Client: My target is 8-oxo-dGTP diphosphatase from Actinomycetes: MVRDGRLLLARRSHPAELAGLWELPGGKVEPGETPAQALRRELHEELRVQAEVGPRIGVDVPLPGGKVLRAYRAELIAGEPVPLVHTAIRWVDADGLLAAELVDNDRAWLPDLLALLA

The starting design is a 93-residue helical minibinder: MPRTRRDRRQAREDREGDRLLREFMRKVDRGEEPDLASWREFVLVYLYLLRRRKKARGDRRERRRIKRRMMAAIEFFRKNRERLRKDPAWRNQ

Predicted complex (target, then binder):
Amino acid sequence: MVRDGRLLLARRSHPAELAGLWELPGGKVEPGETPAQALRRELHEELRVQAEVGPRIGVDVPLPGGKVLRAYRAELIAGEPVPLVHTAIRWVDADGLLAAELVDNDRAWLPDLLALLA
Amino acid sequence: MPRTRRDRRQAREDREGDRLLREFMRKVDRGEEPDLASWREFVLVYLYLLRRRKKARGDRRERRRIKRRMMAAIEFFRKNRERLRKDPAWRNQ
């Protein structure tokens, strides 16, 4: 999610090897969902917000087990994010983004995320 | 001329930042293939450009020049992001 030139990051609580690292909030697509539907649901569940999901950003990131991780632009429609499953949330500008310890999979999108914040 | 110890330190940091920027932008201009080492260099250069942009408040010409360099550096990696994503060094770092 981007608002006023800032990007929302969330700090993972688990698993142990990822705890404390920052990520774009989201989750798995469930049966019967489109990726947009899944992201809207996950943002509500994890952050208590209503969001509109926009275009995909960056490239697909392959995950173990043949899964694929995708990033989407999201627009905050209603609510103020609260970290319901994460240890913290942070709105970052470009230098905050570059300083954040991102999970490795999300690092593939750094140039695209910087372009959104430019 | 720098007036204080802090001013002299800042001038040294600005000269080093300018050197890094010149070296990095030469790679971009030559169309070199980005790798993990050039990504680490990019992070340093981009942070330097952000600092210079803050100092250039009210200087529209300098801010436009800084933005052009920032976007060129970003596009250098965006053009090659699929290849970089597949690079084992990139994924394991």

How does it sit on the target?

Consultant: It has no reliable placement, so no contacts can be assigned. All structures and binding effects here are computed, not measured. Each design is compared with the parent, the best so far, and its replacements carry forward only if it improves on that parent.

Client: Would changing arginine 78 to glutamate, in the binder's third helix, improve our hit?

Consultant: No, it is a predicted setback. Neither version settles into a dependable pose, so contacts cannot explain the cost of reversing this charge.

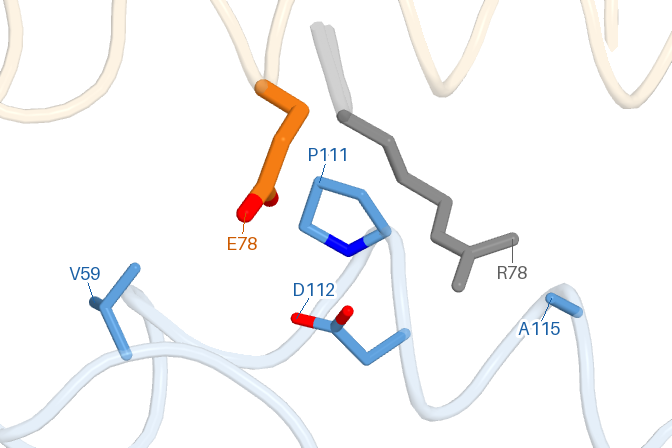
Arginine 78 to glutamate, with the old side chain gray, the new one orange, and target Val59, Pro111, Asp112 and Ala115 blue. Each close-up shows one of several predicted models, with close polar atoms joined by dashes; only those that persist from model to model count as bonds in the text.

Client: Suppose we change isoleucine 74 to tryptophan, in the same helix. Is the binder poorer?

Consultant: Yes, it is expected to be poorer. The large ring may be hard to accommodate, but with the placement still uncertain, that is a guess.

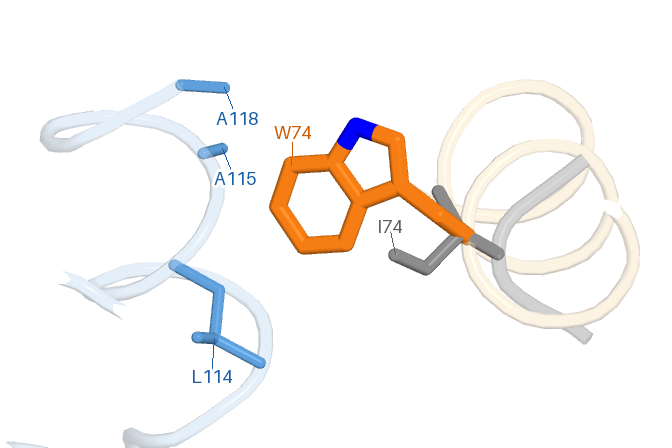
Isoleucine 74 to tryptophan near target Leu114, Ala115 and Ala118, with the parent overlaid on the new pose.

Client: Is binding worse or better with tryptophan 39 to valine in helix 2, tryptophan 90 to aspartate in helix 4, and glutamine 93 to arginine at the tail?

Consultant: Worse, by prediction. No trustworthy pose emerges. Losing two large aromatic side chains could matter, but the replacements cannot be judged separately.

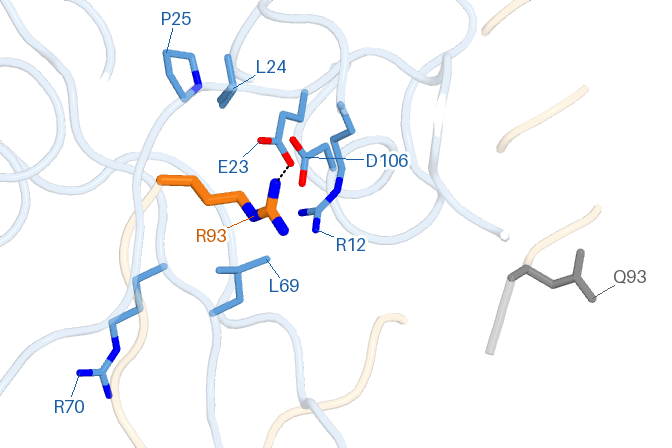
Glutamine 93 to arginine, with the parent overlaid on the new pose and target residues including Arg12, Glu23, Arg70 and Asp106.

Client: Which way does affinity shift with arginine 78 to asparagine, arginine 91 to methionine in helix 4, and glutamine 93 to lysine?

Consultant: Downward; predicted affinity drops. This design also lacks a settled position, leaving the cause open.

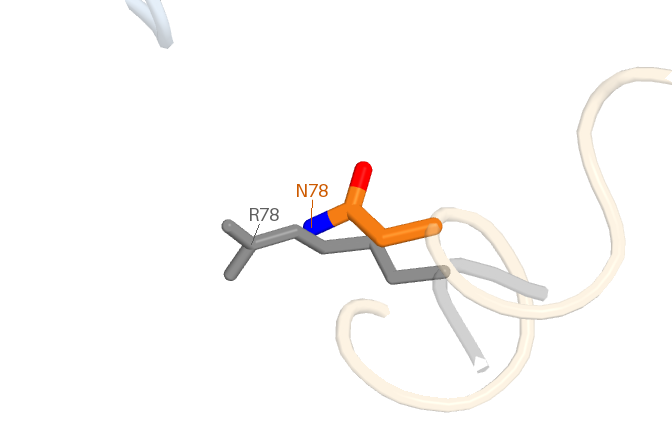
Arginine 78 to asparagine, with the parent overlaid on the new pose and no target residue near enough to draw.

Client: Could you say whether the binder attaches better after changing arginine 81 to valine, in helix 3?

Consultant: Yes, it is predicted to attach far better, and this becomes the parent. The binder now has a defined pose, with its Val81 against target Val59 and Ala108. That nonpolar patch probably suits a compact hydrophobic side chain much more than a long, charged one.

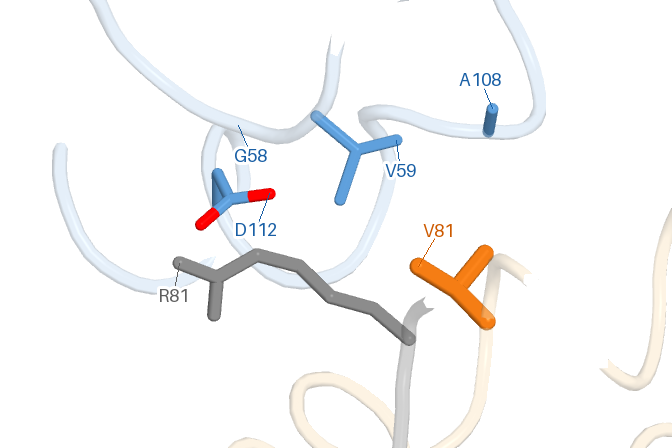
Arginine 81 to valine beside target Gly58, Val59, Ala108 and Asp112.

Client: Binder Tyr46, in helix 2, rests against target Leu98 and Leu114. Is the design with tyrosine 46 to phenylalanine predicted to bind more strongly?

Consultant: No, it is predicted to bind more weakly. The ring keeps target Leu114 but loses Leu98. Only the hydroxyl is removed, so its extra reach may help span the two leucines.

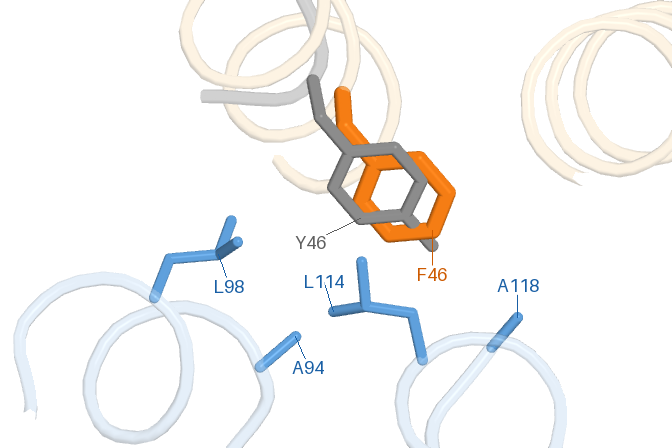
Tyrosine 46 to phenylalanine among target Ala94, Leu98, Leu114 and Ala118.

Client: In helix 3, binder Arg78 forms a salt bridge with target Asp112, Val81 meets target Val59 and Ala108, and Glu82 also leans on that valine. Would arginine 78 to asparagine, valine 81 to aspartate and glutamate 82 to tryptophan improve on the parent?

Consultant: No, they are a large predicted setback. The binder shifts: Asn78 only grazes target Pro111 and Asp112, Asp81 has no lasting contact, and Trp82 just brushes target Val59. A backbone hydrogen bond between binder Trp90 and target Arg107 also goes. Losing the salt bridge and putting charge by a nonpolar patch are both plausible causes.

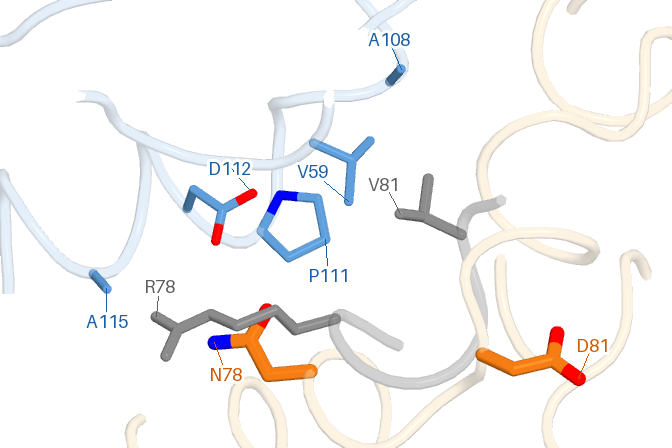
Arginine 78 to asparagine and valine 81 to aspartate, with target Val59, Ala108, Pro111 and Asp112.

Client: Binder Tyr46 and Val81 have their nonpolar contacts, while Arg53, in helix 2, skims target Ala118. Suppose we combine tyrosine 46 to valine, arginine 53 to leucine and valine 81 to phenylalanine. Is the binder poorer?

Consultant: Yes, far poorer in the prediction, and it can no longer be placed reliably. Valine may be too short to reach the target leucines, or phenylalanine too bulky for its patch; this design cannot tell us which replacement matters.

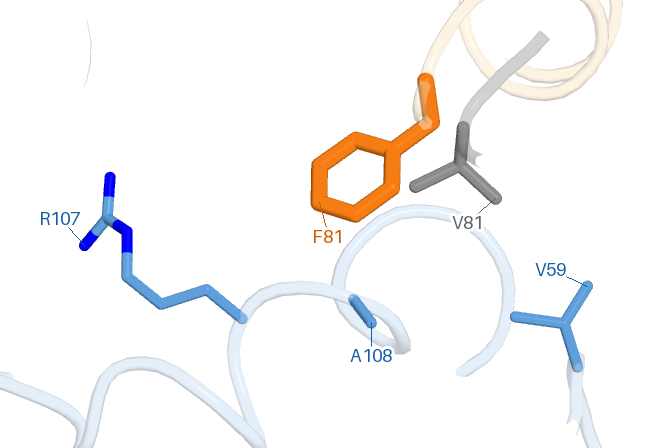
Valine 81 to phenylalanine near target Val59, Arg107 and Ala108.

Client: Binder Tyr46 spans those leucines, Arg91 lightly touches target Asp104 and Arg107, and Gln93 grazes that same arginine. Is binding worse or better with tyrosine 46 to arginine, arginine 91 to histidine and glutamine 93 to arginine?

Consultant: Much worse, as modelled, again without a dependable pose. A charge facing the leucines is a reasonable suspect, though the other replacements may contribute.

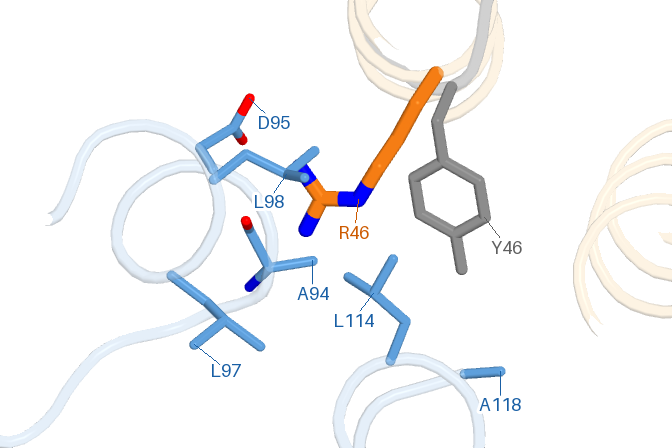
Tyrosine 46 to arginine, overlaid on the parent's pose, with target residues including Asp95, Leu98 and Leu114.

Client: The binder's terminal Gln93 hardly reaches target Arg107. In which direction does glutamine 93 to isoleucine move affinity?

Consultant: Upward; predicted affinity rises, and this becomes the parent. Binder Ile93 packs against target Arg107, and binder Trp90 gains a hydrogen bond to the backbone of target Asp104. Arginine has a hydrocarbon stem beneath its charged tip, which may give isoleucine a surface to lie on.

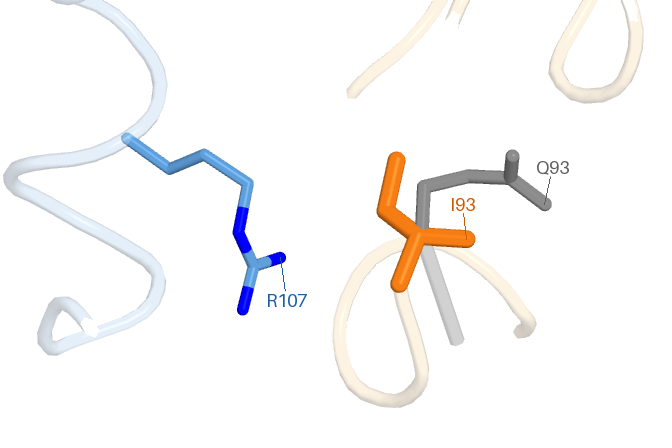
Glutamine 93 to isoleucine beside target Arg107.

Client: In helix 3, binder Glu62 has no lasting contact, Val81 meets target Val59 and Ala108, and Arg85 hydrogen-bonds to target Asn105. Does the binder attach better with glutamate 62 to arginine, valine 81 to methionine and arginine 85 to alanine?

Consultant: Yes, it is expected to attach better, so all three carry forward. Binder Met81 lies against target Ala108 and Pro111, Ala85 brushes target Val59 and Ala108, and Arg62 stays unengaged. Binder Phe77 and Arg78 gain packing on target Pro111, the arginine on target Asp112 too. In exchange, binder Tyr46 loses target Leu98, Leu50 loses target Asp95, and Trp90 loses its bond to target Asp104. Helix 3 may sit more snugly over the proline, but no single replacement can take the credit.

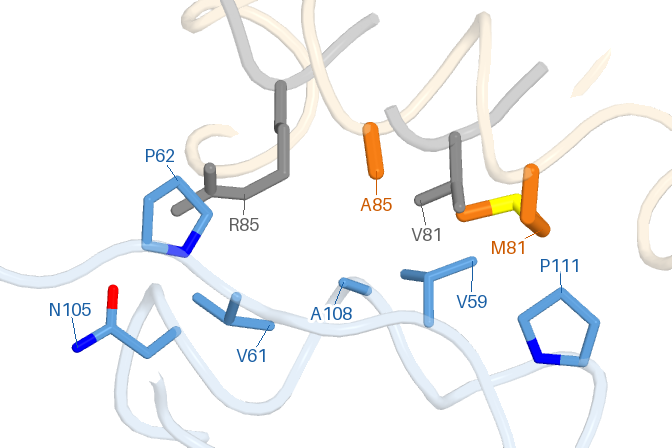
Valine 81 to methionine and arginine 85 to alanine, with target residues including Val59, Asn105, Ala108 and Pro111.

Client: Binder Arg62 has no steady partner on the target. Would arginine 62 to leucine improve on the parent?

Consultant: No, it is predicted to be a lateral change, so the parent stays. Leucine finds no partner either, suggesting that this position lies outside the interface.

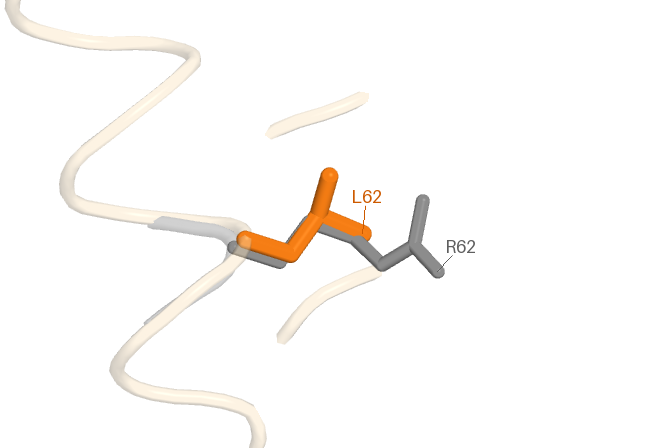
Arginine 62 to leucine, with no target residue close enough to show.

Client: Binder Arg91 now packs against target Asp104 and hydrogen-bonds to Asn105. Suppose we change arginine 91 to leucine. Is the binder poorer?

Consultant: No, it is modelled as about equally good. Leucine keeps the packing, and a backbone hydrogen bond to target Arg107 appears in place of the bond to Asn105. The trade seems even, and the parent keeps arginine.

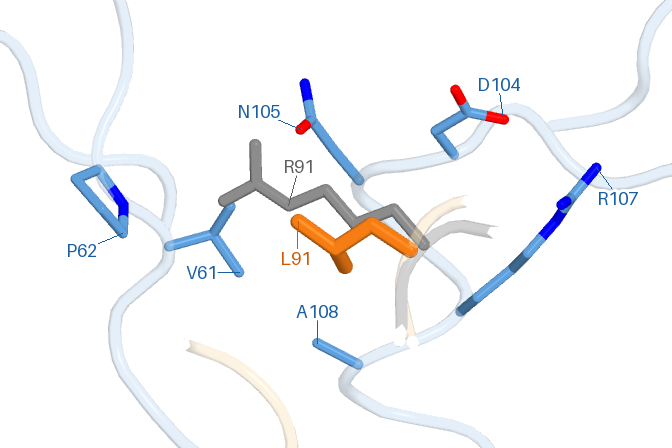
Arginine 91 to leucine, with target residues including Asp104, Asn105 and Arg107.

Client: Binder Thr4, in a loop, makes no regular contact. Arg78 lies against target Pro111 and Asp112 with its salt bridge, and Ile93 rests on target Arg107. Is binding worse or better with threonine 4 to serine, arginine 78 to lysine and isoleucine 93 to glutamine?

Consultant: Worse, by prediction. Binder Ser4 stays unengaged, Lys78 preserves the packing and salt bridge, and Leu50 regains target Asp95, but Gln93 only skims target Arg107. Undoing the helpful isoleucine is the likeliest cause, although a cost from the others cannot be excluded.

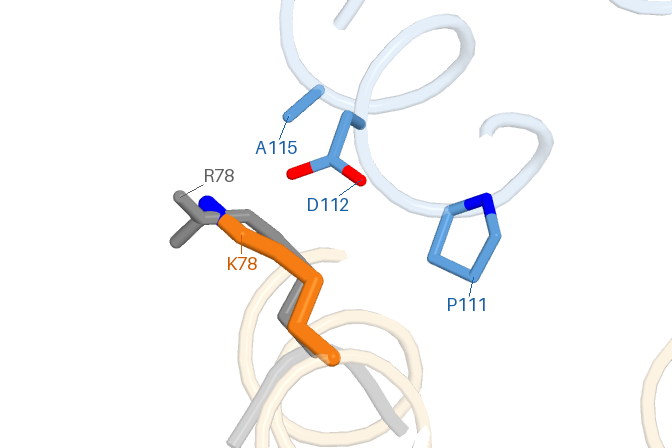
Arginine 78 to lysine beside target Pro111, Asp112 and Ala115.

Client: Binder Ala85 just brushes target Val59 and Ala108. Predict how alanine 85 to methionine shifts affinity.

Consultant: In neither direction; computed affinity is about unchanged. Methionine packs against target Val59, Val61 and Ala108, while binder Tyr46, Leu50 and Met81 pick up target Leu98, Asp95 and Val59, respectively. However, binder Leu47 loses target Asp95, and target Arg107 loses its hydrogen bond from binder Trp90 and its packing with Ile93. Gains and losses appear to cancel, and alanine stays.

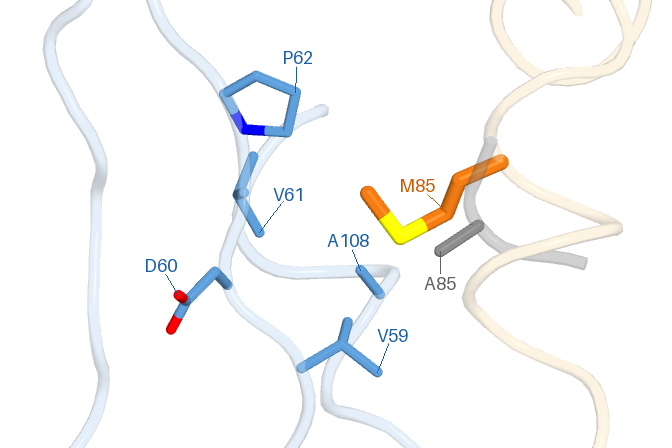
Alanine 85 to methionine, with target residues including Val59, Val61 and Ala108.

Client: Binder Lys67, in helix 3, grazes target Ala118. Is lysine 67 to methionine predicted to strengthen binding?

Consultant: No, predicted binding is comparable. Methionine settles against that alanine, but a small contact at the rim probably adds too little to matter.

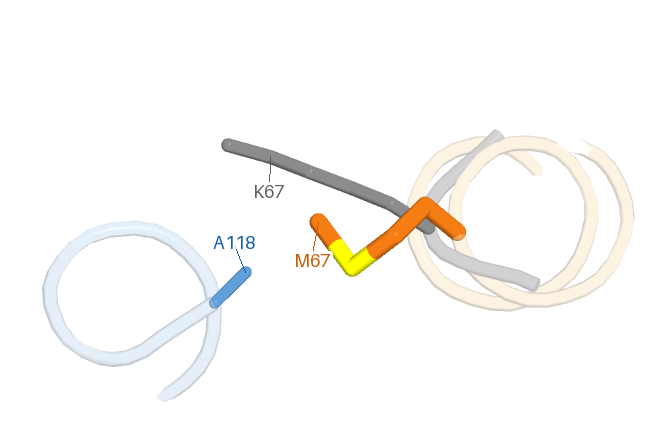
Lysine 67 to methionine beside target Ala118.

Client: Binder Met71, in helix 3, skims target Ala115 and Ala118. Arg78 holds target Pro111 and Asp112, and Trp90 rests on target Arg107 while hydrogen-bonding to its backbone. Would methionine 71 to leucine, arginine 78 to phenylalanine and tryptophan 90 to leucine improve our hit?

Consultant: No, the prediction is a severe setback, with no reliable pose. Phenylalanine cannot form a salt bridge, and leucine lacks tryptophan's broad ring and side-chain hydrogen-bond donor. Two anchors may be lost together, though their shares are unknown.

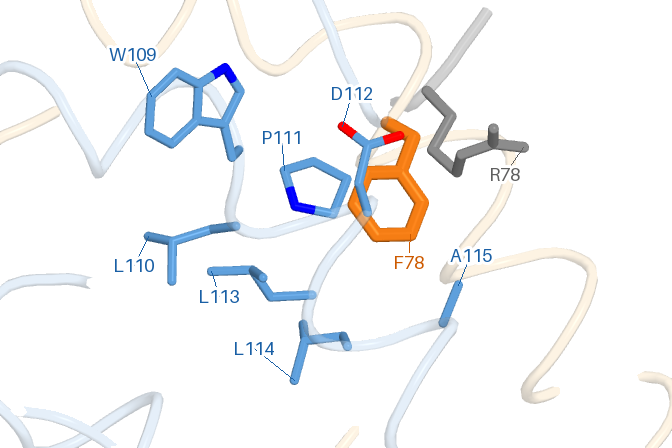
Arginine 78 to phenylalanine, overlaid on the parent's pose, with target residues Trp109 through Ala115.

Client: Binder Asn92, in helix 4, has only a glancing contact with target Arg107. Suppose we change asparagine 92 to tyrosine. Is the binder poorer?

Consultant: No, it is expected to be about as good as before. Tyrosine's contact is equally slight, so the larger ring apparently finds nothing more to hold.

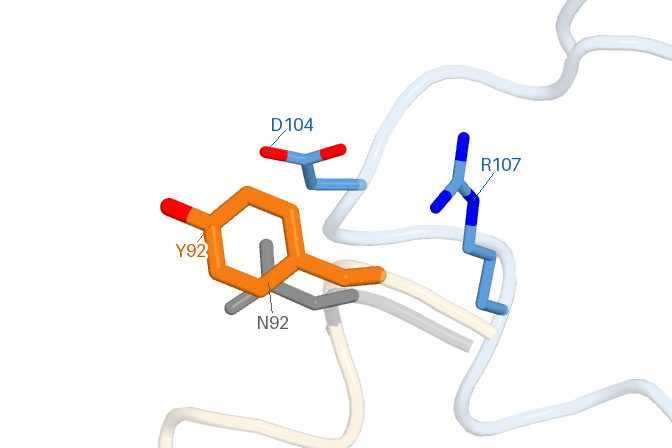
Asparagine 92 to tyrosine near target Asp104 and Arg107.

Client: Binder Arg78 packs against target Pro111 and Asp112 and pairs with the aspartate's charge. Is binding worse or better with arginine 78 to tyrosine alone?

Consultant: Far worse, as predicted. Tyrosine still packs against both, but the salt bridge is gone. Binder Phe77 also loses target Pro111, while the Trp90 hydrogen bond and Ile93 packing with target Arg107 disappear. The charge pair probably steadies the wider interface, consistent with the poorer showing of every design lacking a positive charge here.

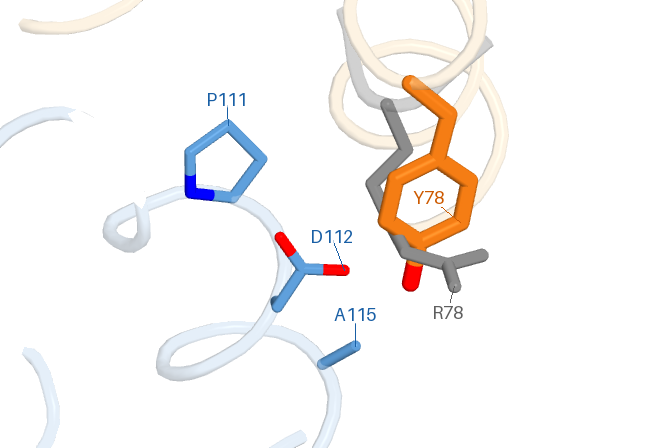
Arginine 78 to tyrosine beside target Pro111, Asp112 and Ala115.

Client: Which design comes out best overall?

Consultant: The one carrying glutamate 62 to arginine, arginine 81 to methionine, arginine 85 to alanine and glutamine 93 to isoleucine relative to the start. It is predicted to bind far better than the starting design, with a confidently modelled interface.

Its sequence is: MPRTRRDRRQAREDREGDRLLREFMRKVDRGEEPDLASWREFVLVYLYLLRRRKKARGDRRRRRRIKRRMMAAIEFFRKNMERLAKDPAWRNI

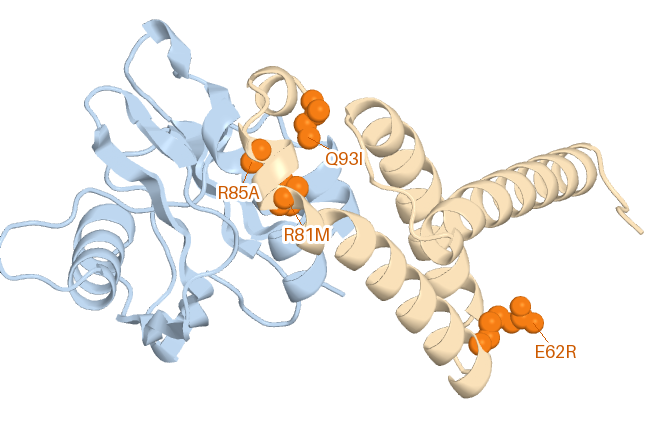
The whole final complex, with the target pale blue, the binder pale orange and side chains that differ from the start as orange spheres.

Client: What does this target want from a binder?

Consultant: The predictions favor nonpolar packing across its helical surface, secured by a salt bridge. From binder helix 2, Trp39 covers target Leu110 and Pro111, Phe42 and Tyr46 meet target Leu114, Leu47 meets target Asp95 and Leu98, and Leu50 meets target Ala94. From helix 3, Ile74 and Phe77 gather around target Pro111, with the isoleucine also reaching target Leu114 and Ala115.

They favor arginine at binder position 78, facing target Asp112, and a nonaromatic hydrophobic residue, valine or methionine, at 81, over target Ala108. At the binder's end, Trp90 and Ile93 hold target Arg107, while position 91 accepts arginine or leucine against target Asp104.

They disfavor removing the binder's positive charge at 78, placing charge at 81, enlarging 74 to tryptophan or trimming Tyr46 to phenylalanine. Phenylalanine at 81 and loss of Trp39 or Trp90 also look risky, though that evidence comes only from combined replacements. Extra contact, as with methionine at 67 or 85, need not raise predicted affinity.